Mutating a minibinder against a Bacteroides amidohydrolase-related protein

The target was an amidohydrolase-related domain-containing protein from unclassified Bacteroides.

Target sequence, possibly a single domain: MKMKIRILWVITLLSFCLINCTRESGHDLTDYVKTIKKVDIHTHVGSDAAWFRDVLDSINLKVCTICTGGTDPERMYKSIDTSKQLLNNYPRYFAWVTTFDLTGRDDPGWTENVINQLREDFSNGAVGVKVWKDIGMKIKNKDGSYIQIDDPMFEPILRFIAEEDKTLIAHLGELTWEACPMM

Starting binder: SRSSEKIEELLALAASVRAKSDDNEEAAFLLRILIQIIYKLVENSDLSDEERRRFEEEVERLKEESENLGIYVSSGGTRFRKDDDGEPVIVLG

Structure prediction before any mutation:
């Protein structure tokens, strides 16, 4: 069926051009490009400026902004707050994916605090959770080995994400793309 | 042609976005996407050989000017998927 999407798109384009040429002279590829939904999931970017939304409308693009800063909580919460505002104000244009705080991982209660943060973010419309390269390439065990995503410390967090039926996004540079629910 | 008119409109839109792109990550993001879309339209639209050559030159110039601002456009990454309702979606990246 994946080949069906490409074939349907091409067939629809050709059929649309042929069928609609007699009904709507002047109708062209421009309308087709505008009607095909586009989603970008590699961006940390979004703006509440009207010119930004006007461009999104011109090409029928919806933006899924992905929060950053799991090793810098001040940046992370700013990213979360911005994403929440964009979704609340402009739900047609934006969706968002949260991340979680790695800085307290050795403290009692860290797991519960992360789960509480994710629960709040999901209640505010986050459609998934991003795991950044910090896990695997930056944060370390006491013995100096890199902490991997399969470390038991993450099991309760990953279980919670799965129980909430949310998307987990990892390896952004090698997109392990899941169907984004906001599509 | 109608395709030609829309490609010109998108080129003008991209030039307007490029003008905002100095120190503006949102503009740079959109500029990359617009350039990718324009290339696809020029490649796939019913254009005369003269029109196609002209538009290819224009979008290539736009890409080069964008690179002078540090904005690099990838040639790959387009994927076809379905949303939760089963509707076709083009994923950019």
């Amino acid at each position: 069926m994946k080949m069906k999407i490409r074939i349907l798109w091409v067939i629809t384009l050709l059929s649309f051009c042929l069928i609609n040429c007699t009904r709507e002279s002047g109708h062209d590829l421009t309308d087709y490009v505008k009607t095909i939904k586009k989603v970008d999931i590699h961006t940390h970017v979004g703006s509440d400026a009207a010119w930004f939304r006007d461009v999104l409308d011109s090409i029928n693009l919806k933006v899924c902004t992905i929060c950053t800063g799991g090793t810098d909580p001040e940046r992370m919460y700013k990213s979360i707050d911005t994403s929440k505002q964009l979704l609340n104000n402009y739900p047609r244009y934006f969706a968002w994916v949260t991340t979680f705080d790695l800085t307290g991982r050795d403290d009692p209660g860290w797991t519960e605090n992360v789960i509480n943060q994710l629960r709040e973010d999901f209640s505010n419309g986050a459609v998934g959770v991003k795991v950044w390269k910090d896990i695997g390439m930056k944060i370390k065990n006491k013995d100096g080995s890199y902490i991997q995503i399969d470390d038991p410390m993450f099991e309760p967090i990953l279980r919670f994400i799965a129980e909430e039926d949310k998307t987990l996004i990892a390896h952004l540079g090698e997109l392990t793309w899941e169907a984004c629910p906001m599509m | 042609s109608r395709s030609s008119e829309k490609i010109e409109e998108l080129l003008a839109l991209a030039a307007s976005v490029r003008a905002k792109s100095d120190d503006n990550e949102e503009a740079a993001f959109l500029l990359r996407i617009l350039i990718q879309i324009i290339y696809k339209l020029v490649e796939n639209s019913d254009l005369s050989d003269e029109e196609r050559r002209r538009f290819e030159e224009e979008v290539e110039r736009l890409k080069e000017e964008s690179e002078n601002l540090g904005i690099y456009v990838s040639s790959g990454g387009t994927r076809f998927r379905k949303d939760d309702d089963g509707e076709p979606v083009i994923v950019l990246g």

All structures and binding outcomes described here were computed by a model, and none was measured.

Round 1 changed the binder's E to F at position 25 and R to W at position 81. The pair was predicted to be strongly deleterious. E25, in the second helix, had rested against target V45, and R81, in the first strand, against target W177. The variant could not be placed reliably, so contacts offered no explanation. The starting design remained the incumbent.

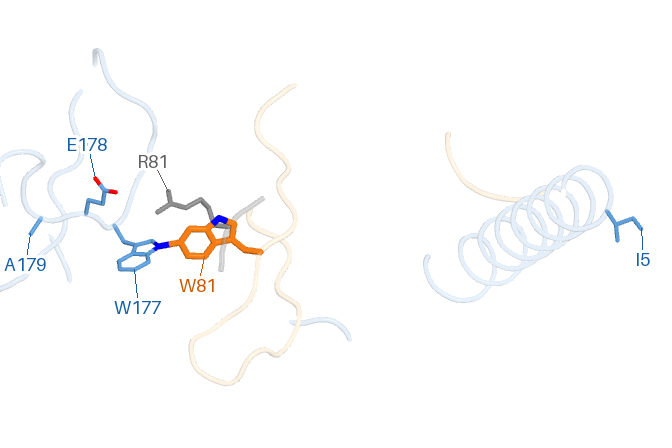
R81W near target W177, E178 and A179, with the old side chain gray, the new one orange and target residues blue. Here and below, any dashes link polar atoms that lie close in one sampled model; the description keeps to bonds found in a majority of the models.

Round 2 tried I to M at position 33 and L to M at position 92, and was expected to reduce affinity greatly. Binder I33 had touched target L61, while binder L92 lay against target D40 and shared backbone hydrogen bonding with target V39. No dependable pose emerged, but flexible methionine may have fitted one or both sites less well than a branched side chain.

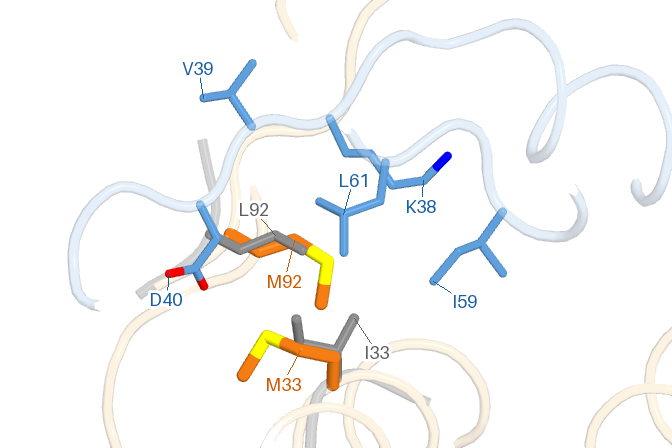
I33M and L92M overlaid on the earlier pose, with target V39, D40 and L61.

Round 3 introduced N to D at position 24 and R to L at position 81. By the model, this variant was less likely to bind. Loop residue 24 only grazed target W51 in either form. Binder L81 kept target W177 and reached V10, but the binder moved and its V89 left target M183.

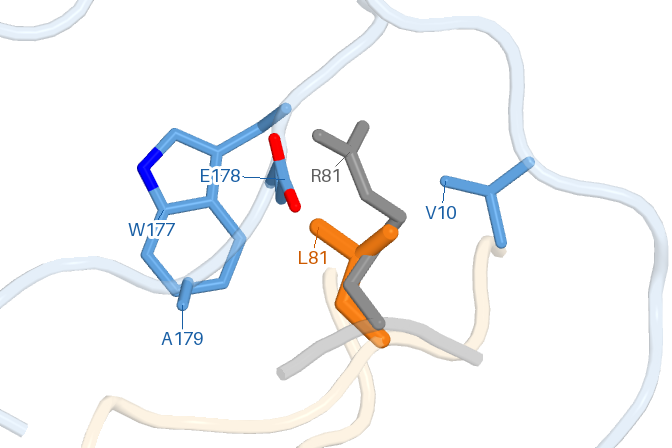
R81L near target V10 and W177, with the old binder overlaid on the new pose.

Round 4, E to V at position 25 with R to K at position 81, was predicted to be deleterious. Neither new residue held a lasting contact. Binder E26 gained hydrogen bonds to the target backbone at G46 and S47, but binder F29 lost target F52 and V63, which may have cost more.

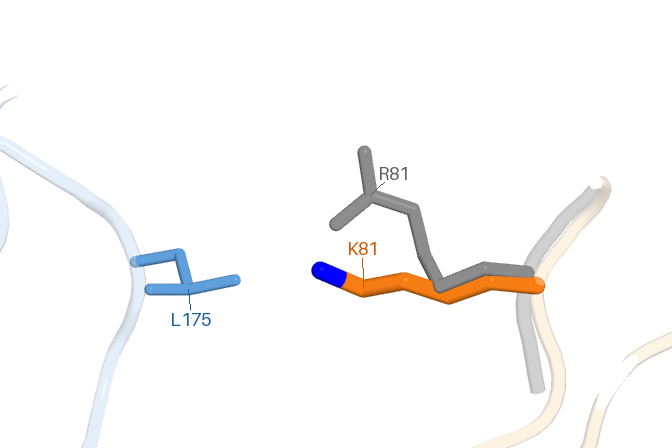
R81K near target L175, with the old binder overlaid on the new pose.

Round 5 combined R to L at position 2 with R to F at position 81. A large drop in affinity was expected. The arginines had met target D28 and W177, whereas their hydrophobic replacements merely brushed target T30 and L8 in an altered pose.

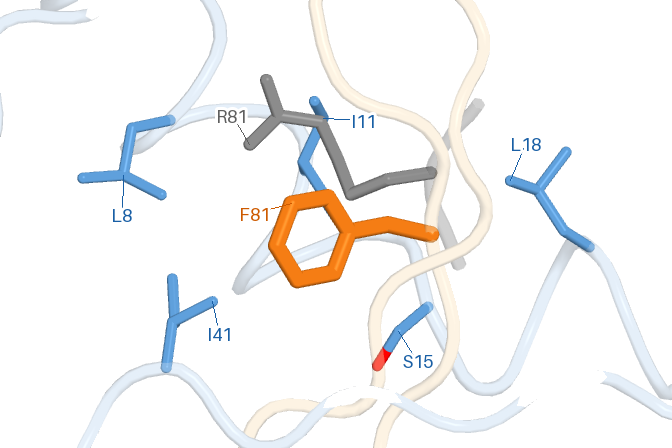
R81F near target L8 and I11, with the old binder overlaid on the new pose.

Round 6 made S to Y at position 45 and D to Y at position 84, leaving the design far less likely to bind, by the model. Both loop residues had been peripheral, S45 near target L29 and D84 near the target's C-terminal end. Without a trustworthy pose, the cause stayed unclear.

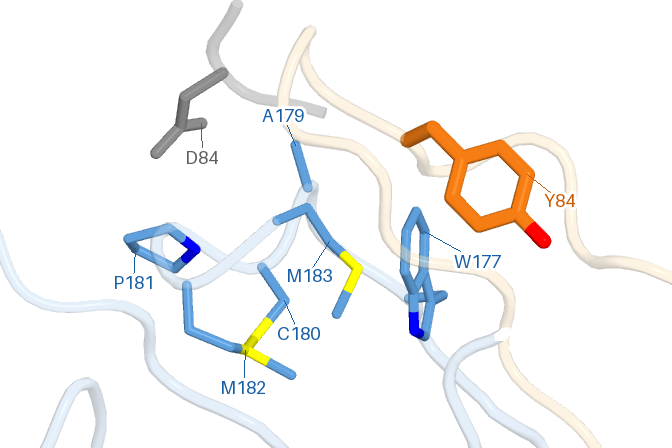
D84Y overlaid on the earlier pose, with target A179, C180, P181 and M183.

Round 7 tested R to H at position 2 and I to Y at position 90. This was predicted to be neutral, and the incumbent stayed. Binder H2 only skimmed target T30. Binder Y90 gave up target I36 but kept the backbone hydrogen bonds to target K37 and V39, suggesting that strand pairing mattered more than this side chain. Contacts from binder R81 to target W177 and binder V89 to target M183 also vanished as the pose moved, at no evident net cost.

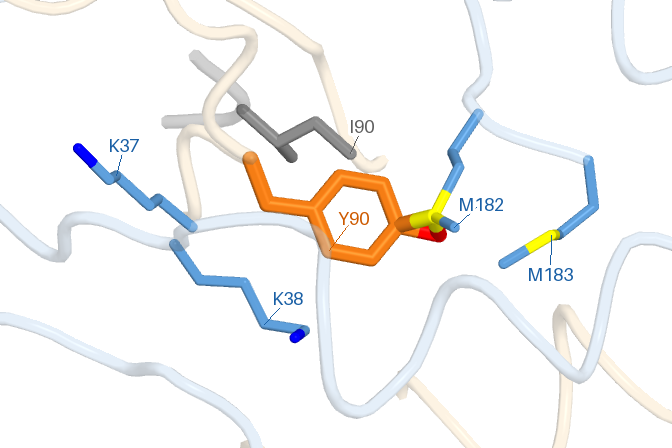
I90Y near target K37 and K38, with the old binder overlaid on the new pose.

Round 8 brought E to M at position 26 and R to Y at position 81, which together were expected to reduce affinity. In a changed pose, binder residue 26 kept target F52 but traded V45, G46 and S47 for D48 and W51, while binder Y81 met target L14. A polar side chain may have better suited the target loop around S47.

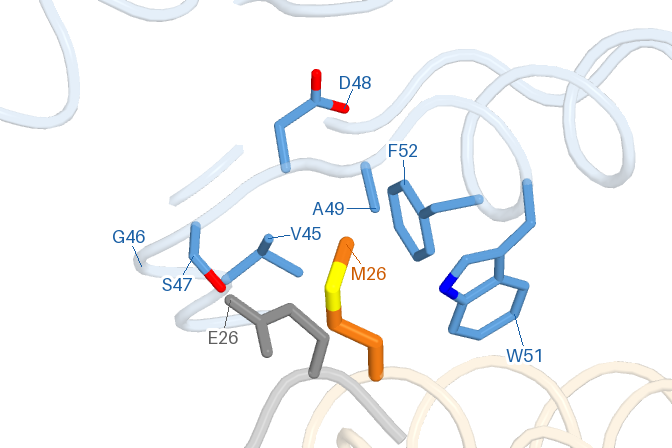
E26M among target V45, S47, D48, W51 and F52.

Round 9 changed S to R at position 3 and L to H at position 13. The model predicted a deleterious effect. Binder R3 found no stable partner, and H13 lacked the leucine's hydrophobic contact with target V55. The repositioned binder gained a salt bridge from its R32 to target D40, but its K20 left target W51 and its E26 left target G46 and S47.

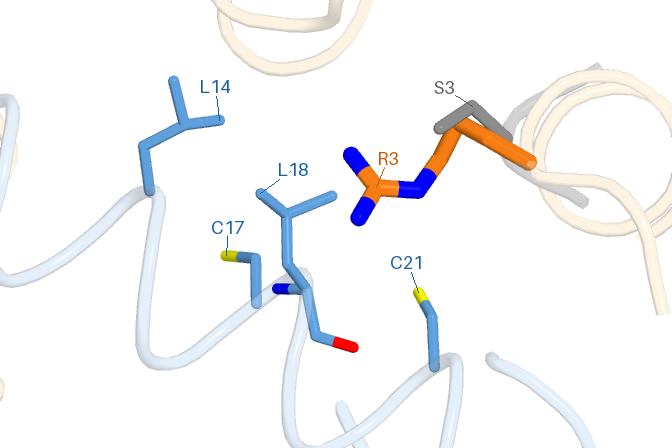
S3R near target L14, C17 and L18, with the old binder overlaid on the new pose.

Round 10 paired K to F at position 20 with G to S at position 93. Binding became much less likely, by the model. Binder K20 had lain against target W51, and G93 had hovered near target D40 and H42. The variant had no reliable placement, and neither mutation could be blamed alone.

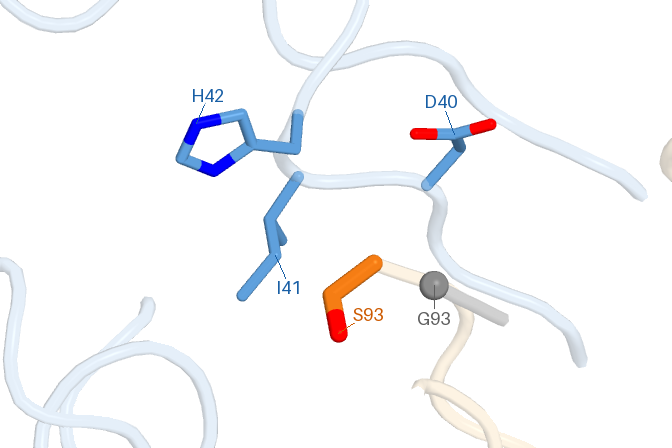
G93S beside target D40, I41 and H42.

Round 11 made E to N at position 26 and F to I at position 29. The pair was expected to enhance affinity, and the variant became the incumbent. Binder N26 hydrogen-bonded to the backbone of target S47 and lay against W51 and F52. The smaller I29 kept target V45 but shed the ring's other contacts. As the binder resettled, its R32 formed a salt bridge with target D40 and a hydrogen bond to the backbone of target H42, and its V91 met target V39. Removing the ring may have made room for this arrangement, though neither mutation was tested alone.

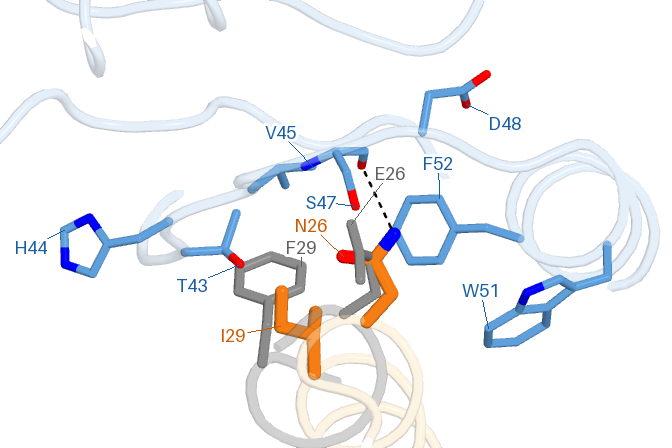
E26N and F29I with target V45, S47, W51 and F52.

Round 12 added N to E at position 44 and G to S at position 93. These were predicted to be beneficial and were carried forward too. The pose adjusted, with binder residue 44 still only brushing target L29 and S93 now resting on target I41. Serine may have extended the contact along the paired strands, although E44 could also have contributed. The same serine had appeared in round 10, so its value seemed to depend on the accompanying changes.

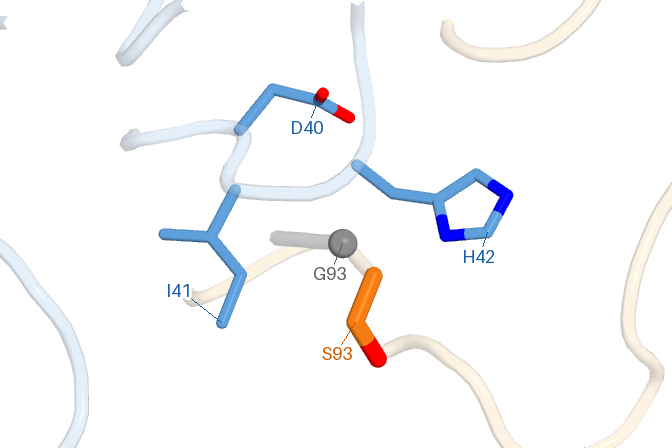
G93S with target D40, I41 and H42.

Round 13 tried S to A at position 21 and E to Q at position 25 on this new incumbent. Affinity was expected to stay about the same, and neither was kept. Binder residue 21 remained out of contact, while Q25 gained a hydrogen bond to the backbone of target H44. Such a bond may only repay the cost of displacing water.

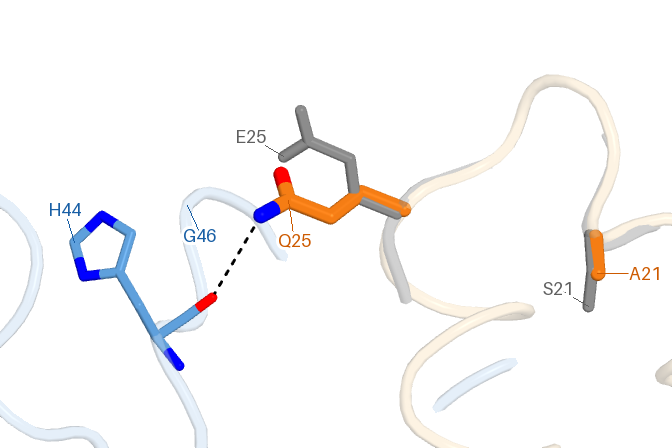
S21A and E25Q with target H44 and G46.

Round 14 substituted R to Q at position 32 and R to H at position 81, a combination predicted to be deleterious. Binder residue 81 had no persistent contact before or after. The shorter, uncharged Q32 lost both the salt bridge to target D40 and the bond to target H42, making it the likelier cause.

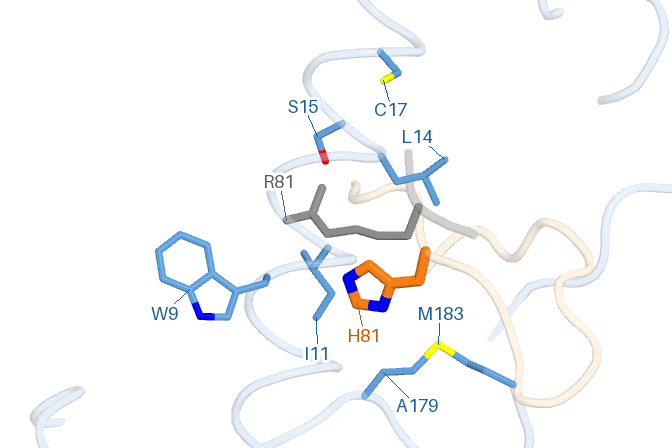
R81H with target W9, I11, L14, A179 and M183.

Round 15 introduced I to D at position 37 and K to Y at position 82. By the model, the variant was far less likely to bind. Binder I37 had leaned on target K38, but D37 made no salt bridge there and only grazed target Y32, as Y82 did target V127. Despite new contacts elsewhere, the displaced binder lost its S3 hydrogen bond to target T30 and its E9 salt bridge to target K34. Position 37 probably needed nonpolar bulk against the lysine's hydrocarbon stem.

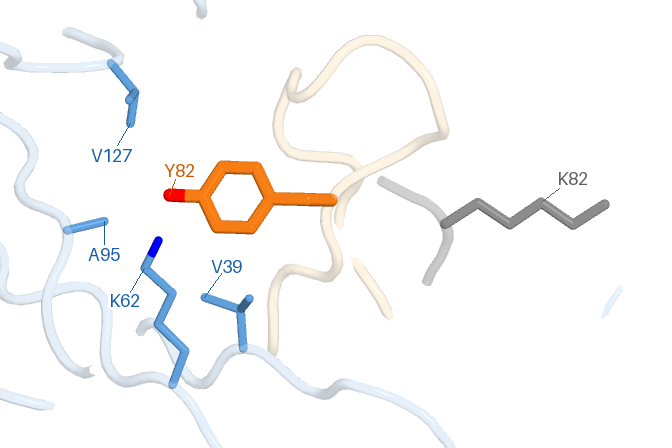
K82Y near target K62, A95 and V127, with the old binder overlaid on the new pose.

Round 16, L to Q at position 41 with L to W at position 92, was expected to reduce affinity sharply. Binder residue 41 exchanged target L29, T30 and V33 for Y32. Binder W92 still touched target D40 but lost the backbone hydrogen bonds to target V39 and I41, and the binder's S3 and E9 links broke again. Polarity in the helix contact, excess bulk on the strand, or both could have been responsible.

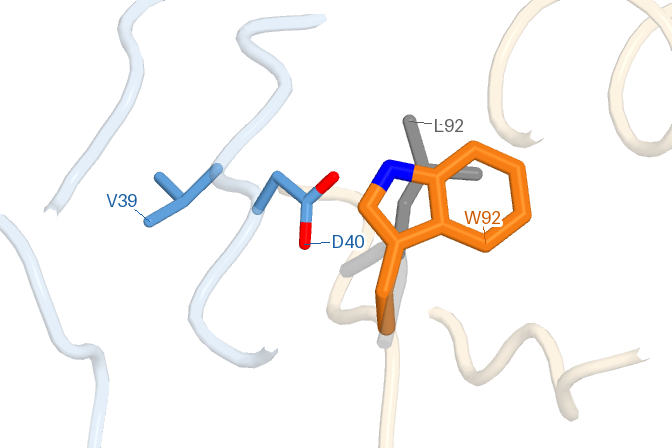
L92W near target V39 and D40, with the old binder overlaid on the new pose.

Round 17 changed A to F at position 27 and R to S at position 32, and was predicted to be highly deleterious. Binder F27 reached target W51 and F52, but the pose moved and binder N26 lost target W51. S32 made none of the arginine's contacts with target D40 and H42. As in round 14, losing these plausibly hurt, and the added ring may have crowded its neighbor.

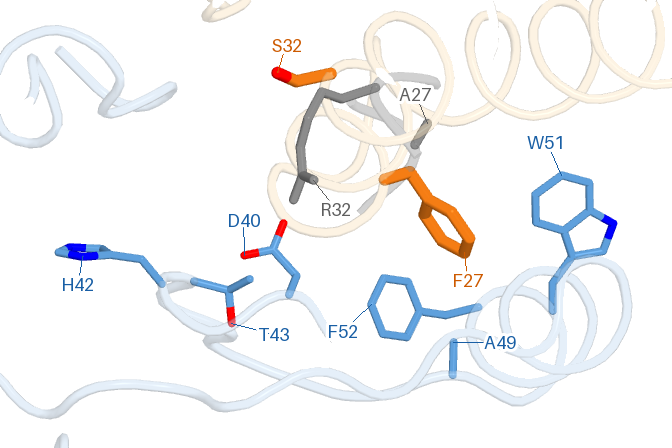
A27F and R32S with target D40, H42, W51 and F52.

The best design overall came from round 12 and carried E26N, F29I, N44E and G93S. By the model it was far more likely to bind than the start, and its interface was predicted with confidence.

Final binder: SRSSEKIEELLALAASVRAKSDDNENAAILLRILIQIIYKLVEESDLSDEERRRFEEEVERLKEESENLGIYVSSGGTRFRKDDDGEPVIVLS

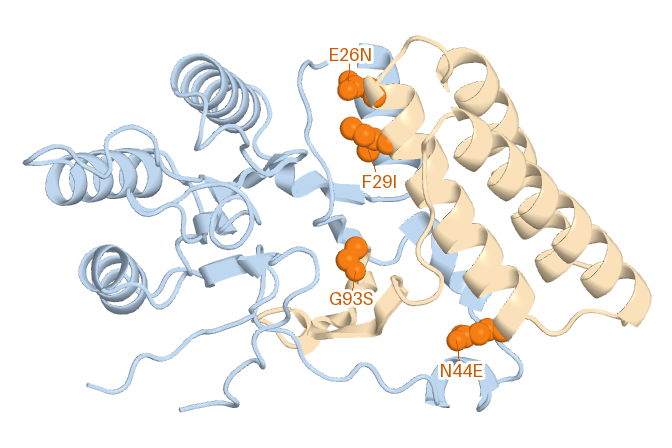
The whole final complex, with the target pale blue, the binder pale orange and side chains that differ from the start as orange spheres.

The predictions favored a binder whose residues 90 and 92 paired backbone to backbone with target K37, V39 and I41, followed by a serine at 93. Along the second helix they favored a small polar amide at 26 for the target S47 backbone, a compact branched residue at 29 for target V45, and arginine at 32 for target D40 and H42. Aliphatic residues supplied the packing, with binder L13 and L30 on the target's W51 to V55 helix, I33 on target L61, I37 on target K38, and L41 on target L29 and V33. Binder R2, E9 and D83 complemented the charges of target D31, K34 and K37.

Because mutations came in pairs, the warnings were inferences. The predictions disfavored variants that removed binder R32, put polar residues at 13, 37 or 41, replaced L92 with methionine or tryptophan, or added aromatic bulk at 20 or 27 beside target W51. No variant altered at position 81 brought a predicted gain.